# Shaping a minibinder for a SnoaL-like polyketide cyclase

This site on a SnoaL-like polyketide cyclase from Gammaproteobacteria mixes oily side chains with charged groups and exposed loop backbone. A binder has to cover the former without stranding the latter away from water or a polar partner.

Target sequence: MRRGSLVSRFALALAVLTVGGSVSAHESDNRQRAAIWYEAFSKHDPDLLGTVLADDWYETPSAERGGKQTAMKLLVSLTTVFPDFYIEVQDMIQEGNKVVVRSHITGTHIHPFLGFPARKGKLSIQAIDIHEFKDGRIVHTWHSEDWMTGLRQLGVLPSDPPSHD

Starting binder, 86 residues: MSEESKRRAAEINIFLVENPDATPEEIREKVKEILEEYGFTVEEAIEKLRNSEEFKGLPLTDDQLLAVIFVRLYENFEAFMRRLRR

All structures and outcomes here are predicted by a model, not measured. Every change is made to the binder, starting from the best version so far, called the working design.

## Round 1: Glu54 to His, Ala67 to Val

Q: Loop residue Glu54 grazes target Met148, and Ala67 in helix 4 rests on target Leu114. What do His and Val do?

A: They are expected to hurt and are dropped. No reliable pose emerges, so contacts cannot explain why.

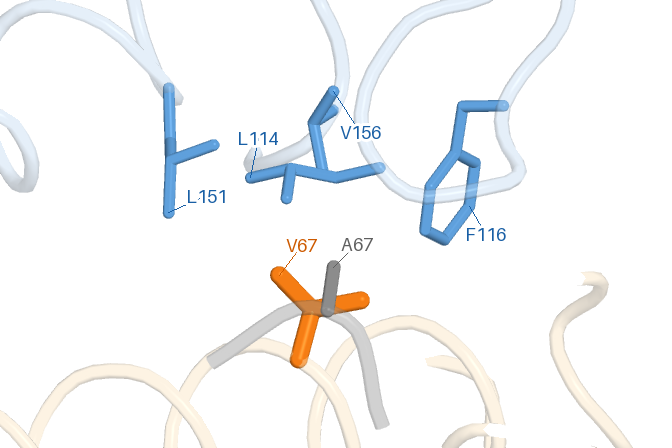
Ala67 to Val near target Leu114 and Phe116, with the old side chain gray, the new orange and the target blue. Only one of the repeated predictions is pictured each time, with dashes for its possible hydrogen bonds; the description keeps to bonds found in a majority of the models.

## Round 2: Asp21 to Glu, Glu75 to Tyr

Q: Loop residue Asp21 brushes target Pro112, while Glu75 in helix 4 skims target Pro61, Glu145 and Trp147. How do a longer acid and an aromatic ring fare?

A: The calculation disfavors the pair, which is discarded. The binder's placement is uncertain, and so is the cause.

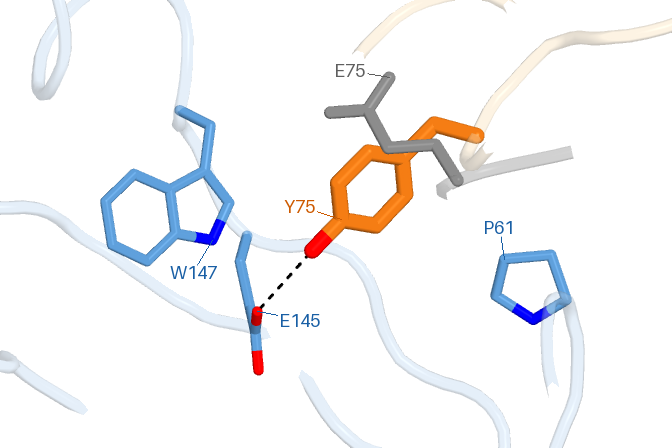
Glu75 to Tyr near target Pro61, Glu145 and Trp147.

## Round 3: Ala67 to Ile, Val68 to Met

Q: In helix 4, Ala67 meets target Leu114, and Val68 meets target Met148 and Leu157. What if both grow?

A: This is predicted to destabilize the complex greatly, and neither stays. There is no dependable pose, though rounds 1 and 3 together suggest little room for branching at position 67.

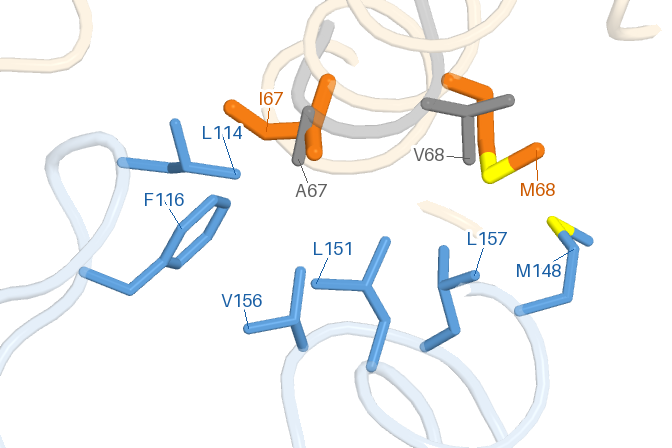
Ala67 to Ile and Val68 to Met near target Leu114, Met148 and Leu157.

## Round 4: Tyr74 to His

Q: Tyr74 in helix 4 lightly touches target Pro61, Ser62, Leu74 and Glu145. Does a smaller ring matter?

A: The prediction hardly moves, so Tyr remains. His hydrogen-bonds to target Ser62, perhaps offsetting a lost bond between binder Leu16's backbone and target Ser77.

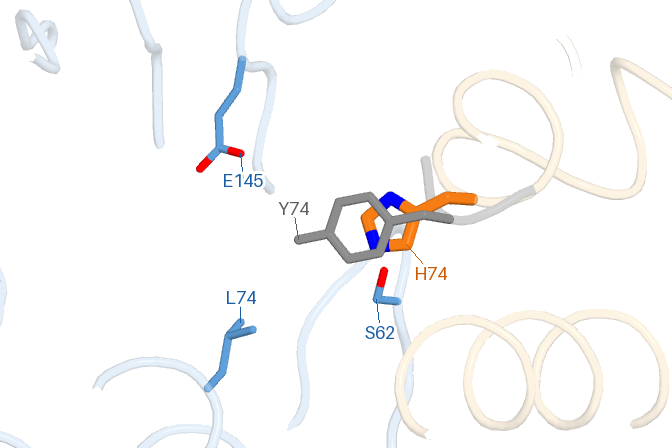
Tyr74 to His near target Ser62, Leu74 and Glu145.

## Round 5: Val17 to Ile, Pro24 to Ala, Leu58 to Tyr, Phe70 to Ile

Q: Val17 (helix 1), Pro24 (helix 2) and Phe70 (helix 4) lie against target Lys73, Gly115 and Leu114, respectively. Loop residue Leu58 has no steady partner. What follows from changing all four?

A: The set comes out far ahead in the prediction and becomes the working design. Ile17 adds target Leu74, Tyr58 reaches target Pro161 and Pro162, Ile70 keeps its partner, and Ala24 nearly lets go. Binder Glu18 gains a salt bridge to target Lys73, although hydrogen bonds to target Ser77 and Gly115 disappear. Aromatic rings pack well against proline, which may contribute, but no change is isolated.

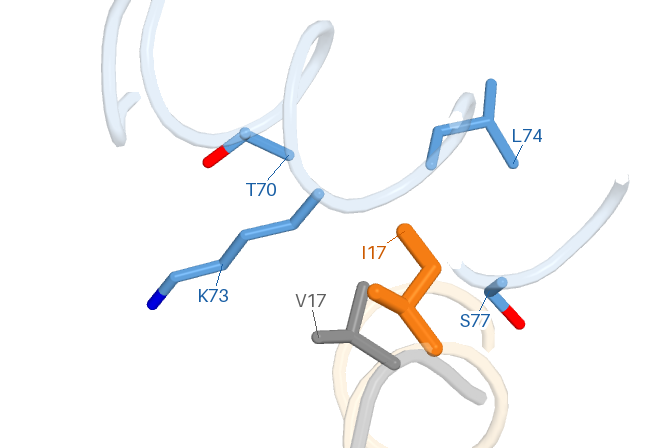
Val17 to Ile near target Lys73, Leu74 and Ser77.

## Round 6: Asn13 to Phe

Q: Asn13 in helix 1 hydrogen-bonds to target Glu59 and Ser62. What happens with a nonpolar ring here?

A: Phe is computed to be favorable and is kept. It settles against target Trp147, while binder Ile17 leaves target Lys73 for Ser77 and Leu78. Burying oily surface probably outweighs the lost hydrogen bonds.

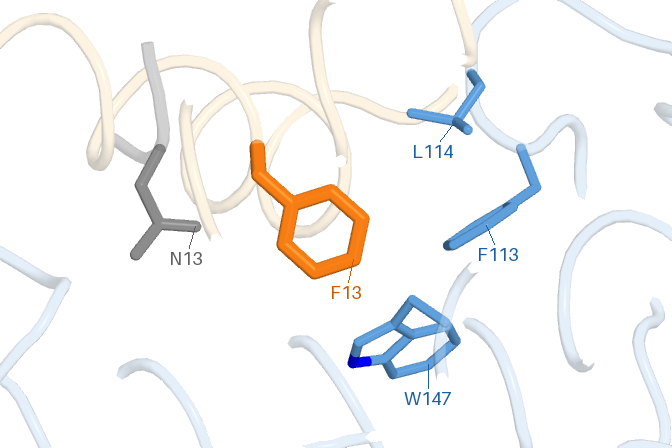
Asn13 to Phe near target Phe113, Leu114 and Trp147, with the old binder overlaid on the new pose.

## Round 7: Pro20 to Ser, Arg72 to Leu

Q: Loop residue Pro20 contacts target His111, and Arg72 in helix 4 leans on target Met148. How do Ser and Leu compare?

A: They are strongly disfavored by the calculation and set aside. Ser20 retains its contact, but Leu72 holds none. Losing arginine's reach or proline's rigidity could be responsible.

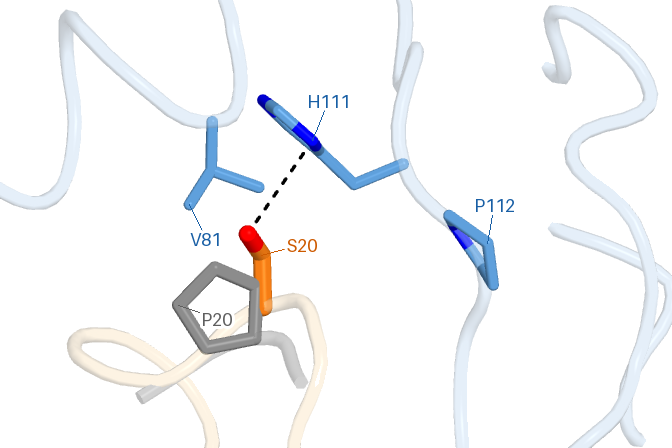
Pro20 to Ser near target Val81, His111 and Pro112.

## Round 8: Ala9 to Val, Phe13 to Met, Tyr58 to Asp, Thr61 to Ser

Q: Phe13 touches target Trp147, and Tyr58 lies along target Pro158, Pro161 and Pro162. Ala9 (helix 1) and Thr61 (loop) lack steady partners. What does this combination do?

A: It is expected to hurt badly and is dropped. The pose shifts, Val9 meets target Pro61 and Ser62, and the other new residues hold nothing steadily. Removing both aromatic contacts is the likely cost.

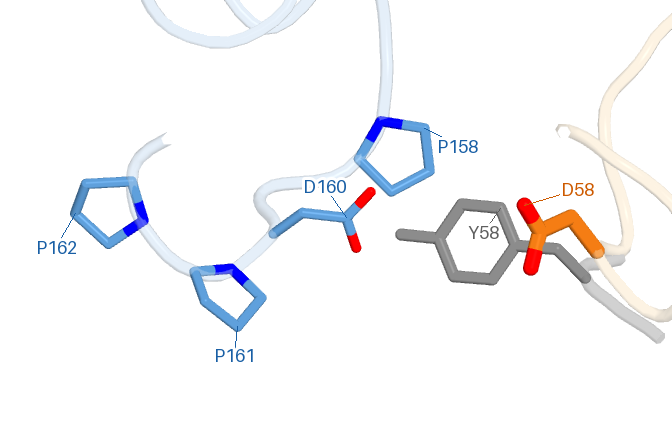
Tyr58 to Asp near target Pro158, Asp160, Pro161 and Pro162.

## Round 9: Gln64 to Phe, Arg72 to Trp

Q: In helix 4, Gln64 touches target Phe116 and Leu157 and hydrogen-bonds to target Val156's backbone, while Arg72 contacts target Met148. How do aromatics fare?

A: They come out far behind in the prediction and are discarded. No trustworthy pose shows why, though Phe cannot make glutamine's hydrogen bond.

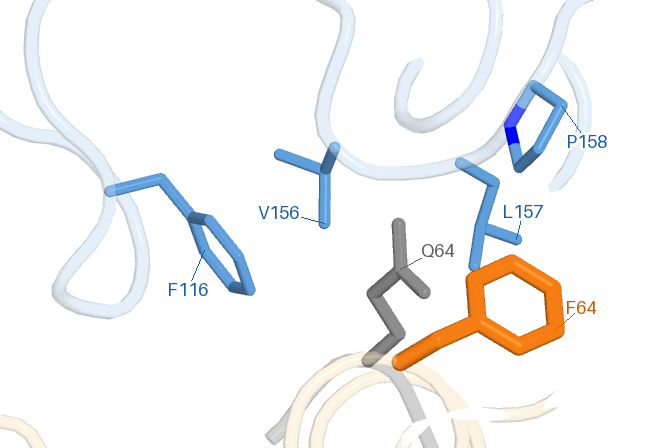
Gln64 to Phe, overlaid on the earlier pose, near target Phe116, Val156 and Leu157.

## Round 10: Glu18 to Asn, Ile70 to Leu

Q: Glu18 in helix 1 pairs with target Lys73 and touches target Ser77, while Ile70 sits on target Leu114. What do an amide and an isomer bring?

A: The pair is computed to be very unfavorable and is not kept. Both positions retain only faint contact, and binder Phe13 and Ile17 lose target Trp147, Ser77 and Leu78. That wider disruption may explain the result.

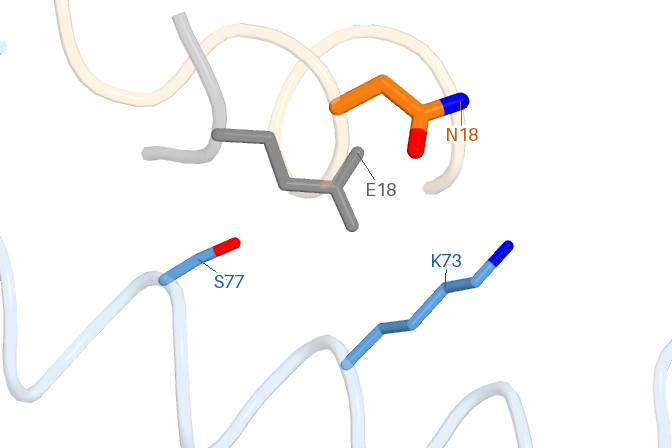
Glu18 to Asn near target Lys73 and Ser77.

## Round 11: Ile17 to Val, Glu75 to Val

Q: Ile17 nestles against target Ser77 and Leu78, and Glu75 grazes target Pro61, Glu145 and Met148. What if both become Val?

A: A large destabilization is predicted, so the working design stands. Shortening Ile17 might loosen its packing, but no reliable pose supports this.

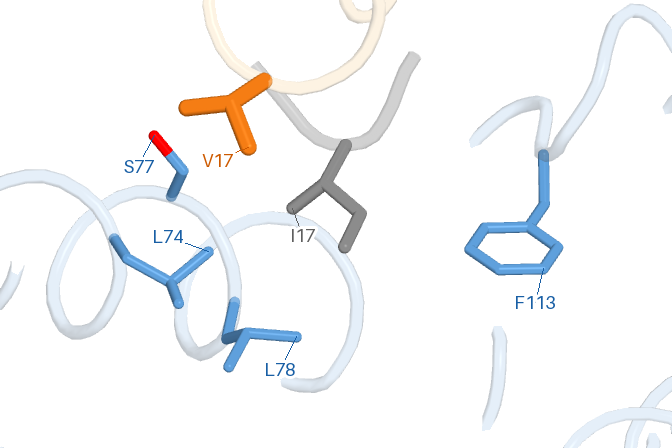
Ile17 to Val, overlaid on the earlier pose, near target Ser77 and Leu78.

## Round 12: Glu11 to Ser, Tyr74 to His

Q: Glu11 in helix 1 contacts target Ala63. Tyr74 now touches target Pro61 and hydrogen-bonds to target Glu145. What do smaller side chains do?

A: They are expected to help, and both carry forward. Ser11 brushes target Ser62 and Ala63, while His74 keeps only the proline contact. These contacts do not explain the gain. His alone was neutral earlier, so Ser11 or the altered surroundings may matter.

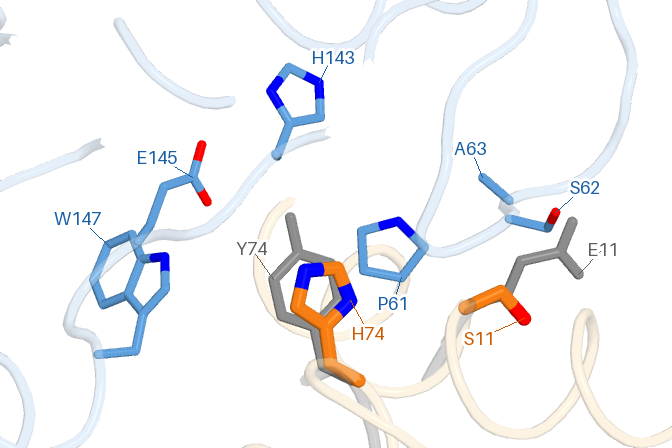
Tyr74 to His and Glu11 to Ser near target Pro61, Ser62, Ala63 and Glu145.

## Round 13: Leu16 to Met, Asp63 to Glu, Val68 to Pro, Arg72 to Asn

Q: Leu16 in helix 1 covers target Phe113 and Leu114. In helix 4, Asp63 meets target Phe116, Val68 meets target Met148 and Leu157, and Arg72 shares that methionine. How does this set fare?

A: The calculation heavily disfavors it, and none stays. Met16 loses target Phe113, Glu63 nearly detaches, and Asn72 has no steady partner. Pro68 keeps its contacts but, lacking a backbone NH, may disturb the helix.

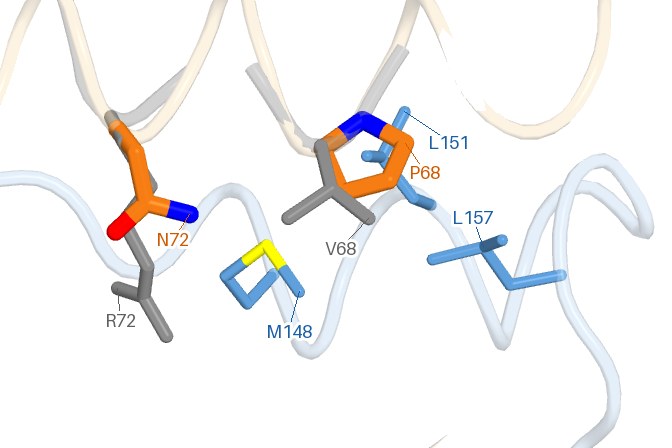
Val68 to Pro and Arg72 to Asn near target Met148, Leu151 and Leu157.

## Round 14: Leu16 to Met

Q: What if only Leu16, on target Phe113 and Leu114, becomes Met?

A: The computed outcome is about level, so Leu remains. Met covers the same residues, suggesting that round 13's penalty depended on its other changes.

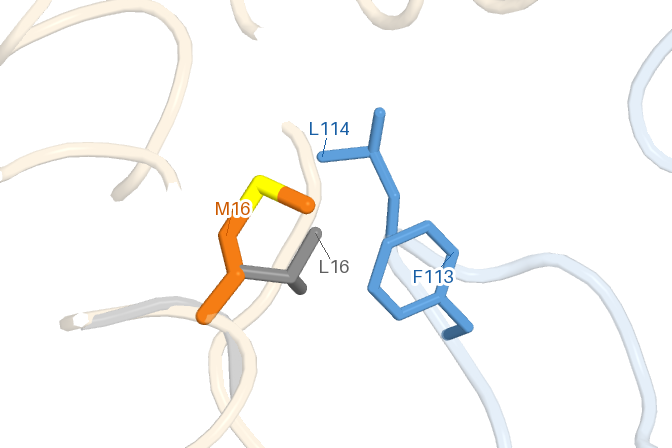
Leu16 to Met near target Phe113 and Leu114.

## Round 15: Glu18 to Asn, Pro59 to Asp

Q: Glu18 forms a salt bridge with target Lys73, and loop residue Pro59 has no lasting contact. What do Asn and Asp do?

A: Little difference is predicted, and neither is adopted. Asn18 touches target Lys73 and hydrogen-bonds to target Ser77. The salt bridge seems replaceable here, pointing to Leu70 or the different background in round 10.

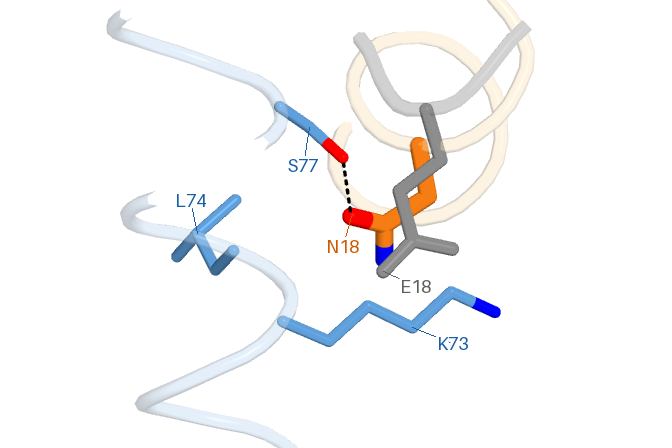
Glu18 to Asn near target Lys73, Leu74 and Ser77.

## Round 16: Ala10 to Glu, Ile27 to Ser

Q: Ala10 in helix 1 touches target Pro61, and Ile27 in helix 2 touches target Leu114. What if both turn polar?

A: The pair is predicted to stabilize the complex and is kept. Glu10 retains the proline contact, and both Glu10 and binder Ser11's backbone hydrogen-bond to target Ser62's backbone. Ser27 releases target Leu114, which binder Phe13 picks up. The new bonds plausibly supply the gain.

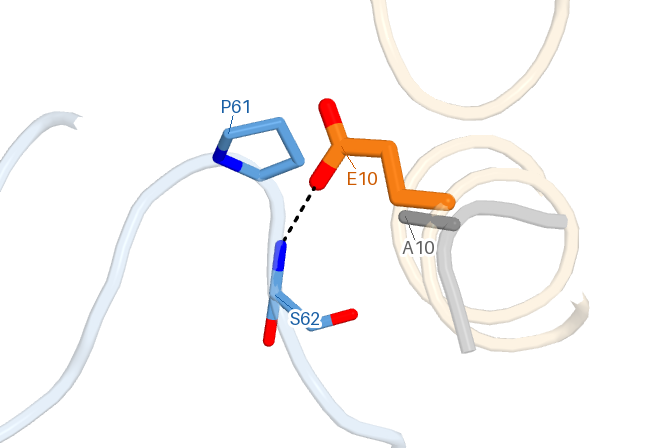
Ala10 to Glu near target Pro61 and Ser62.

## What this target wants from a binder

The best design combines rounds 5, 6, 12 and 16. It comes out far ahead of the start in the prediction, with a confidently modelled interface.

Final binder: MSEESKRRAESIFIFLIENPDATAEESREKVKEILEEYGFTVEEAIEKLRNSEEFKGYPLTDDQLLAVIIVRLHENFEAFMRRLRR

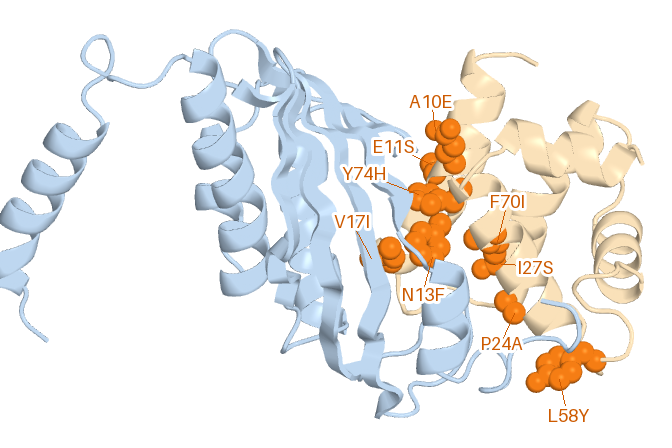
The final complex, with the target pale blue, the binder pale orange and side chains that differ from the start as orange spheres.

The predictions favor an oily face on binder helix 1: aromatic Phe13 against target Phe113, Leu114 and Trp147, Leu or Met at 16, and Ile17 against target Leu74, Leu78 and Phe113. Polar residues flank it, with Glu10 and Ser11 bonding to target Ser62, and Glu or Asn at 18 beside target Lys73.

They also favor designs with aromatic Tyr58 along target Pro158 and Pro162. In helix 4, Gln64 offers an amide to target Val156's backbone, while Val68, Val71 and the long Arg72 surround target Met148.

Changes to avoid in the binder include branching at 67, proline at 68, Leu at 70, shortening Ile17, removing the rings at 13 and 58, and replacing Gln64 or Arg72. Each was disfavored by the calculation only alongside other changes, so its individual cost remains uncertain.